# Side-chain swaps in a nanobody designed against a putative pre-16S rRNA nuclease

Target, a putative pre-16S rRNA nuclease: MKRYIALDIGDVRIGVARSDIMGIIASPLETINRKKVKSVKRIAEICKENDTNLVVVGIPKSLDGEEKRQAEKVREYIEKLKKEIENLEIIEVDERFSTVIADNILKELNKNGAIEKRKVVDKVAASIILQTYLDMKK

Starting nanobody: QVQLVESGGGLVQAGGSLRLSCAASGFTLSIYAVYWYRQAPGKEREWVAAINTVLGRTEYADSVKGRFTISRDNAKNTVYLQMNSLKPEDTAVYYCYVRDGPDYWGQGTQVTVSA

Predicted complex (target, then binder):
Amino acid sequence: MKRYIALDIGDVRIGVARSDIMGIIASPLETINRKKVKSVKRIAEICKENDTNLVVVGIPKSLDGEEKRQAEKVREYIEKLKKEIENLEIIEVDERFSTVIADNILKELNKNGAIEKRKVVDKVAASIILQTYLDMKK
Amino acid sequence: QVQLVESGGGLVQAGGSLRLSCAASGFTLSIYAVYWYRQAPGKEREWVAAINTVLGRTEYADSVKGRFTISRDNAKNTVYLQMNSLKPEDTAVYYCYVRDGPDYWGQGTQVTVSA
Repeated sequence: MKRYIALDIGDVRIGVARSDIMGIIASPLETINRKKVKSVKRIAEICKENDTNLVVVGIPKSLDGEEKRQAEKVREYIEKLKKEIENLEIIEVDERFSTVIADNILKELNKNGAIEKRKVVDKVAASIILQTYLDMKK
Repeated sequence: QVQLVESGGGLVQAGGSLRLSCAASGFTLSIYAVYWYRQAPGKEREWVAAINTVLGRTEYADSVKGRFTISRDNAKNTVYLQMNSLKPEDTAVYYCYVRDGPDYWGQGTQVTVSA
């Protein structure tokens, strides 16, 4: 069986999550800063390191013009990934609320200020996207 | 300094129960999947149970399903493994494990189940 990788693609940062080899439990993996690294190449490295070409991508469904523009940016980025990663299998998931859910969960978990939310919110959102997909597959 | 510390192991008769704890310091378990593994003498380390602590999703190896329950207490930064109906085959050192780039393993806690 293969692991799944999930991406929460933002303008500045990309949250990355990974499943176990059985494809059951998702966990945050890393946050990629698009201004500090070549993110497409880093994602290709992550896929190779995890012996997978299965990538789940959250696509915001827009109820207004700004969210529609964000979805277009995400799809453009996916095309760049397809050019860099051979045999890439993209699975799109509706994720209108994953960032809000991640933020709310982190507020509750971070009562004592032990978590630097800005560094983890994106990869937690990616893990929510991935876990939602894995639970639907069952 | 990141540290995972297991506790709660011991000697118990078959049919008995134990509750293992995995407490973290320098690291916040609550956003990661946390795994229990075990290793019997002369055998390979094997997966036992996992929890996605963000969403509370749990999964178990077939050999322990229905007998073991993984849970969490985010306020204490601790994950638990409740082990019921213990069998001699459950005798092993139990480890908690988290991956956040690097792998983090605890030191292990011994569980011995006598006939």

The target site combined strand residues (R18, A26 to L29), an adjoining loop (D20 to I25) and helical residues, including I105, L109, K123, Q131 and D135. Both chains are numbered sequentially, without an antibody numbering scheme. Binding was never measured, and every structure and outcome below came from a predictive model.

## A33->S + I51->A

A33->S + I51->A made the nanobody far less likely to bind, by the model. In CDR1, A33 had formed a backbone hydrogen bond with target S27, while I51 in CDR2 only grazed target I25. No reliable pose emerged, and the pairing left each swap's share unclear.

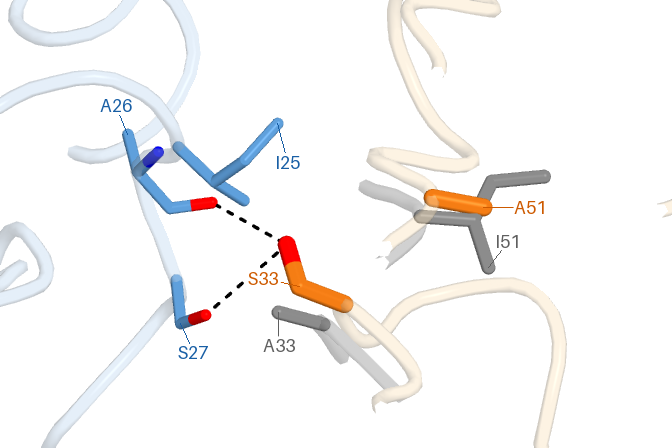
A33->S + I51->A near target I25, A26 and S27, with old side chains gray, new ones orange and target residues blue. The close-ups each come from a single predicted structure, whose polar contacts are dashed; the text goes by what most predictions agree on, which may be fewer bonds.

## N52->T

With N52->T in CDR2, predicted affinity fell sharply. The asparagine had hydrogen-bonded to target Q131 and the backbone of target A26. This design could not be placed confidently, perhaps because the shorter, branched threonine cannot reproduce the amide's bonds.

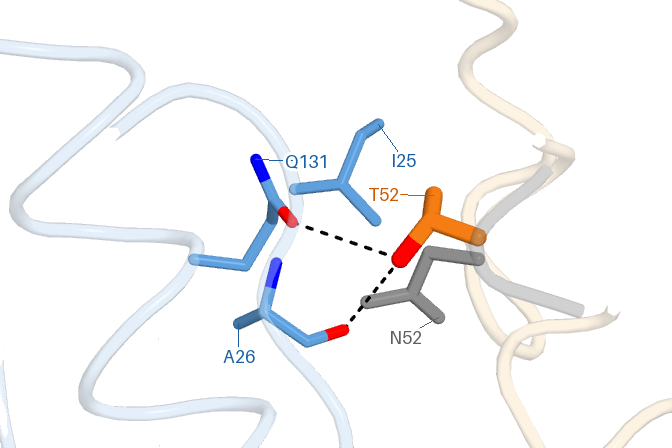
N52->T beside target I25, A26 and Q131.

## G101->L

G101->L in CDR3 was computed to be strongly unfavorable. The glycine had lightly touched target L29, and leucine left the pose uncertain. The loop may need glycine's small size or backbone freedom.

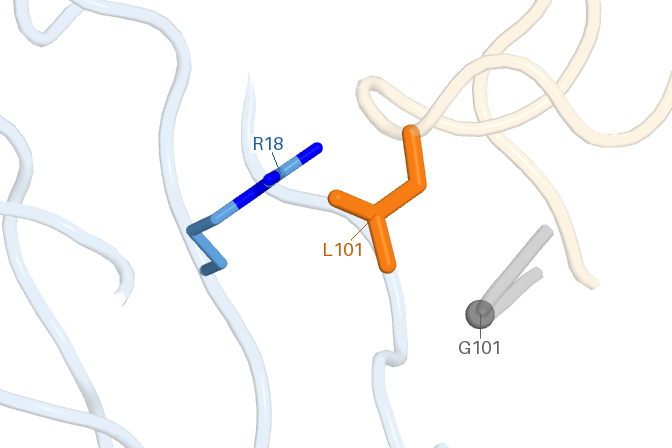
G101->L near target R18, with the variant overlaid on the earlier design's pose.

## N52->L + G101->F

Predicted binding was greatly reduced by N52->L + G101->F, and no dependable pose resulted. Leucine lacks the amide that bonded to target A26 and Q131, and phenylalanine again put bulk in place of glycine. Either could have been responsible.

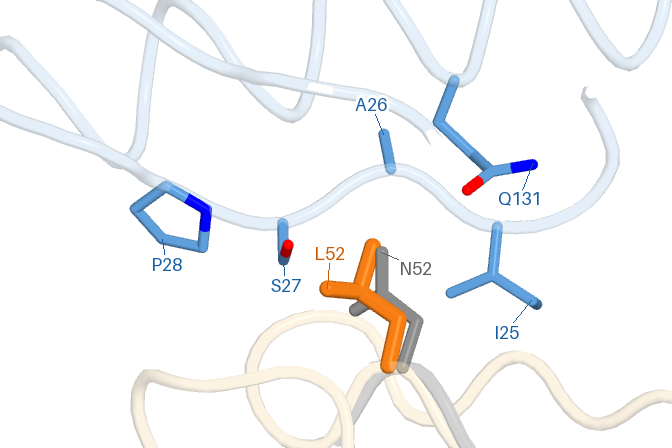
N52->L amid target I25 to P28 and Q131.

## R99->Y

R99->Y in CDR3 was predicted to strengthen binding. The arginine had lain against target R18, bringing two positive charges together. Tyrosine kept that contact and added target L29, probably relieving repulsion while covering nonpolar surface. Although binder D100 lost its salt bridge to target K123, this became the best design so far.

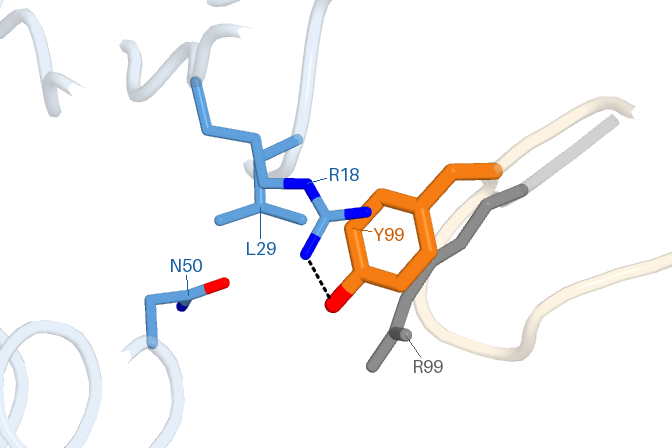
R99->Y with target R18, L29 and N50.

## L55->N

L55->N in CDR2 was predicted to weaken binding severely. Leucine had rested on target I128 and Q131, and asparagine gave no trustworthy pose. A polar amide presumably suits this partly hydrophobic helix surface poorly.

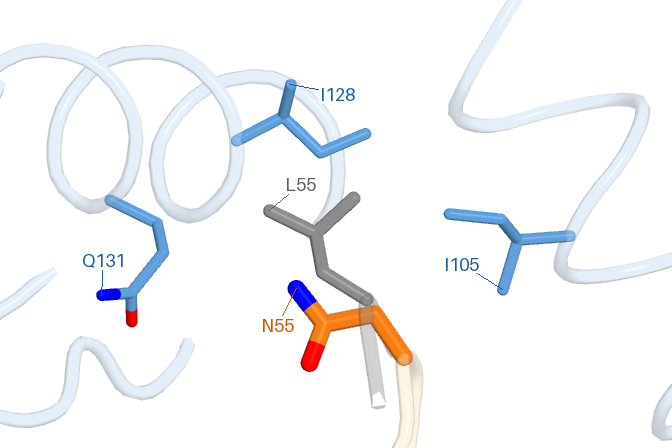
L55->N facing target I105, I128 and Q131.

## Y35->R

Predicted affinity dropped steeply with Y35->R in CDR1. Tyrosine had both hydrogen-bonded to target D20 and lain against it. Arginine could in principle pair with that acid, yet the model found no convincing pose, suggesting that ring shape mattered more than opposite charge.

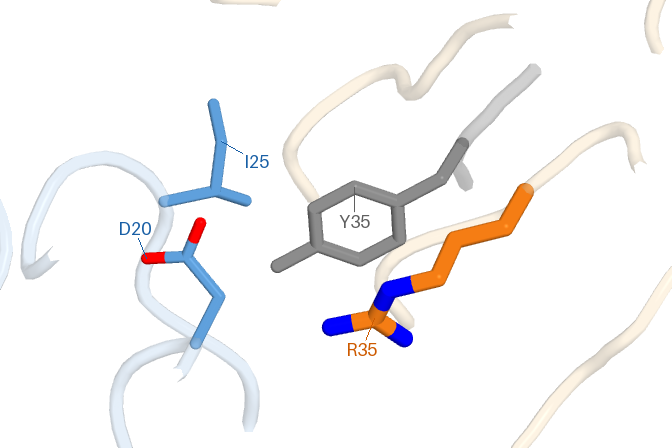
Y35->R near target D20 and I25.

## Y32->F + D100->T

Y32->F + D100->T left predicted binding essentially unchanged. In CDR1, Y32 had packed against target P28 and hydrogen-bonded to target K123, whereas phenylalanine merely brushed S27 and P28. In CDR3, threonine traded the aspartate's faint contact with target K123 for one with L29. Neither swap was kept.

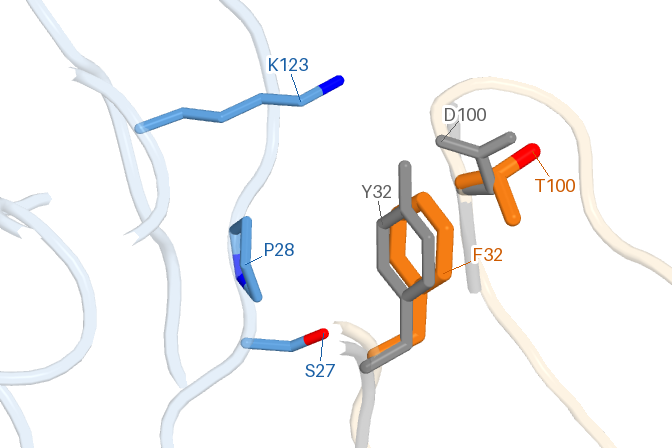
Y32->F + D100->T with target S27, P28 and K123.

## Y35->N

By the model, Y35->N made the nanobody much less likely to bind. Asparagine held no lasting target contact, apparently being too short to replace tyrosine at target D20. Binder R57 also came near the like charge of target K138.

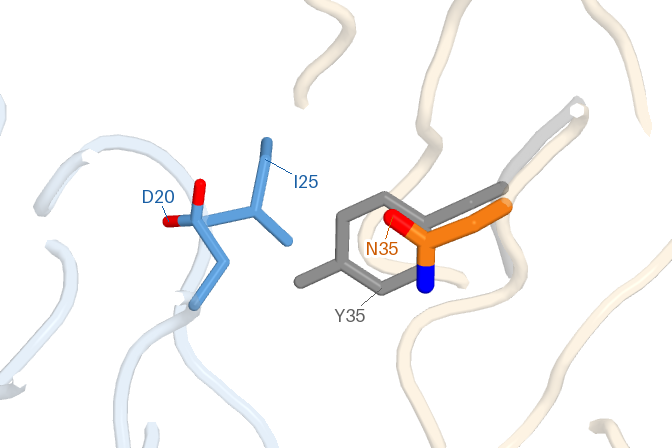
Y35->N near target D20 and I25.

## Y32->F

Alone, Y32->F was computed to be highly unfavorable. The hydrogen bond to target K123 vanished and packing on target P28 loosened, although binder D100 regained its salt bridge to K123. The same swap had been tolerated alongside D100->T, so the hydroxyl's value seemed to depend on position 100. The contacts did not reveal why.

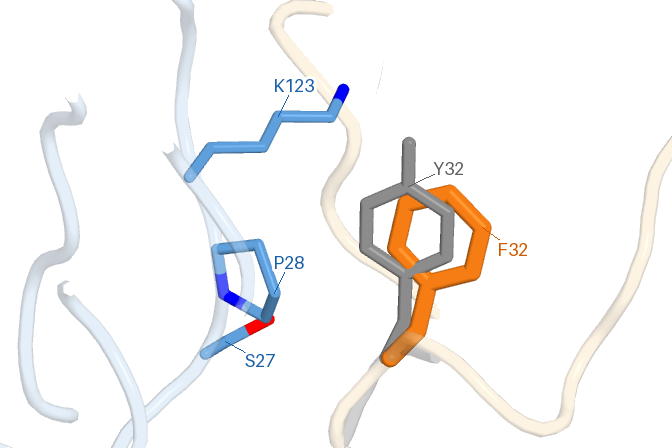
Y32->F beside target S27, P28 and K123.

## T53->A + P102->K

Predicted binding was improved by T53->A + P102->K. Neither T53 in CDR2 nor P102 in CDR3 had held a steady target contact. Afterward, alanine just reached target L109 and lysine still had no regular partner. These contacts explained little, and neither swap could be credited alone. Both joined R99->Y in the best design so far.

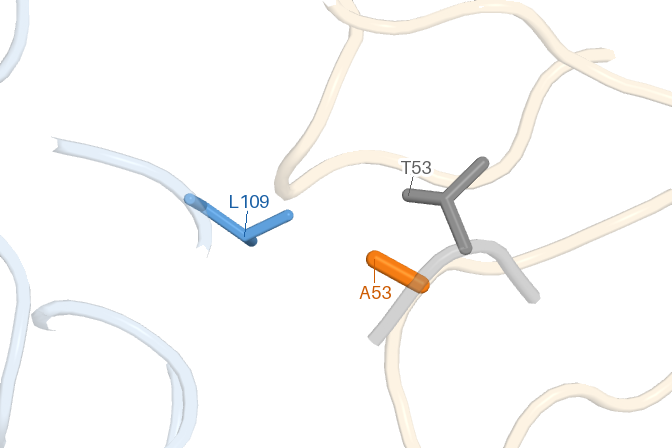
T53->A near target L109.

## S30->R

S30->R in CDR1 greatly reduced predicted binding. Serine had packed against target L109, and arginine added target I105 and a salt bridge to target E108, while binder I31 lost target V120. The long side chain may have shifted the loop, but the contacts did not account for so large a fall.

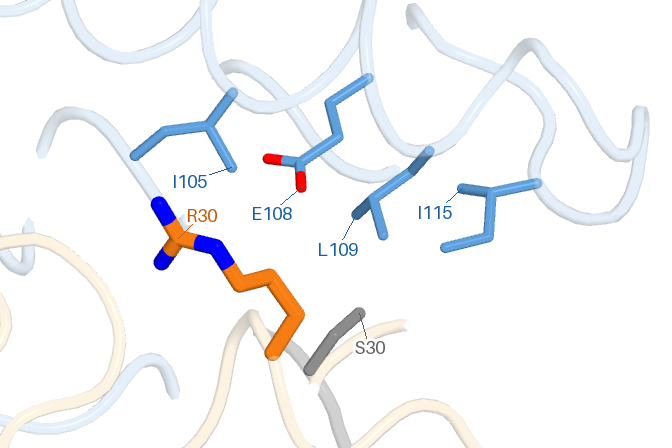
S30->R among target I105, E108, L109 and I115.

## A33->S

On its own, A33->S was predicted to weaken binding drastically. Alanine had sat against target S27 and bonded to it through the backbone, and serine again left the pose unresolved. Since serine retains the backbone groups, its hydroxyl probably fitted this close contact poorly. That could also explain the earlier result with I51->A.

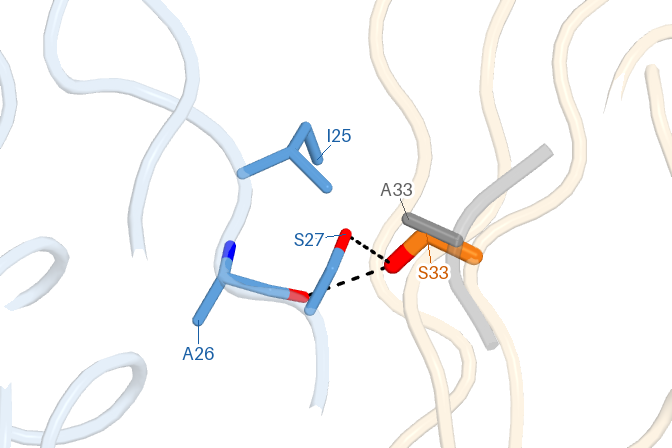
A33->S against target I25, A26 and S27.

## S30->Y

Predicted affinity rose with S30->Y. Where serine had met only target L109, tyrosine packed against L109 and I115 and hydrogen-bonded to N110 and the L109 backbone. A ring with a polar tip seemed to suit this mixed surface better than arginine had. Binder Y35 also gained target M22, while binder I31 lost target V124. The swap was added to the best design so far.

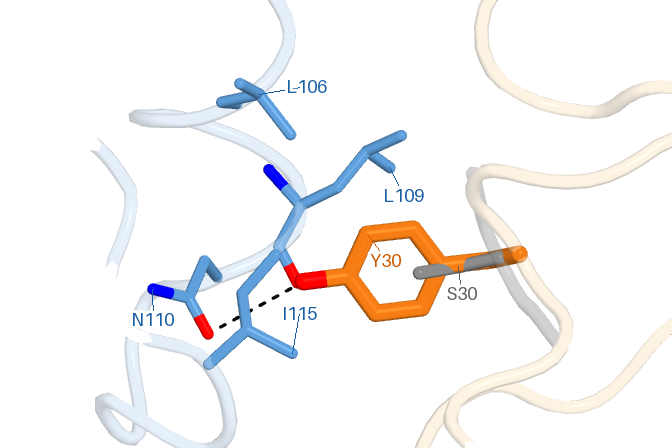
S30->Y with target L106, L109, N110 and I115.

## A50->F

A50->F in CDR2 was computed to be very unfavorable. Alanine had only skimmed target I25, whereas phenylalanine pressed on I24 and I25. Binder I31 and N52 gained packing too, but binder Y35 lost its hydrogen bond to target D20 and its contact with M22, and framework W47 lost target I24. The ring probably crowded its neighbors off the target loop, and it was not retained.

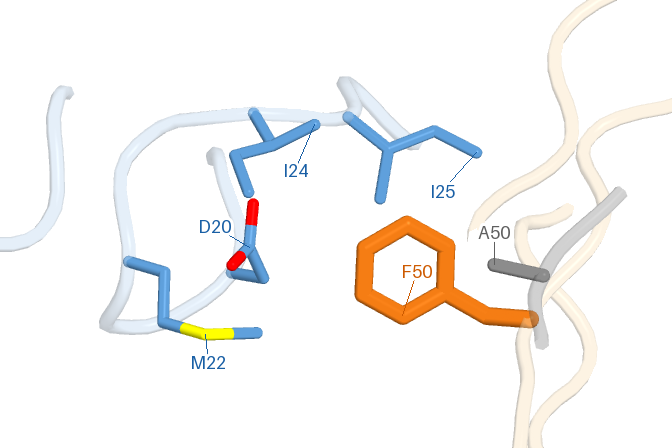
A50->F beside target D20, M22, I24 and I25.

## The resulting design

The best design overall combined S30->Y + T53->A + R99->Y + P102->K. Its interface was modelled with confidence, and it was predicted to be far more likely to bind than the starting nanobody.

Final nanobody: QVQLVESGGGLVQAGGSLRLSCAASGFTLYIYAVYWYRQAPGKEREWVAAINAVLGRTEYADSVKGRFTISRDNAKNTVYLQMNSLKPEDTAVYYCYVYDGKDYWGQGTQVTVSA

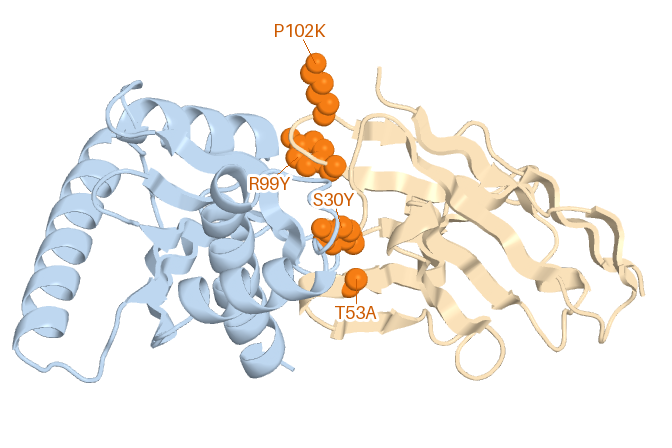
The final complex, with the target pale blue, the binder pale orange and the changed side chains as orange spheres.

## What the predictions favored

The predictions favored tyrosines where the target mixed polar and nonpolar groups: binder Y30 at target L109, N110 and I115, Y35 at target D20 and M22, and Y99 at target R18 and L29. Binder Y32 was preferred at target P28 and K123, at least while D100 remained. Along the target strand, the model favored a small, nonpolar binder A33 at S27 and the amide of binder N52 at A26. Hydrophobic binder L55 suited target I128. Binder R57 and E59, never varied, supplied salt bridges to target D135 and K138, respectively.

The predictions argued against bulk at binder positions 50 and 101, polar replacements at 33 and 55, and arginine at 30, 35 or 99. Extra contacts, even a salt bridge, did not guarantee better predicted binding.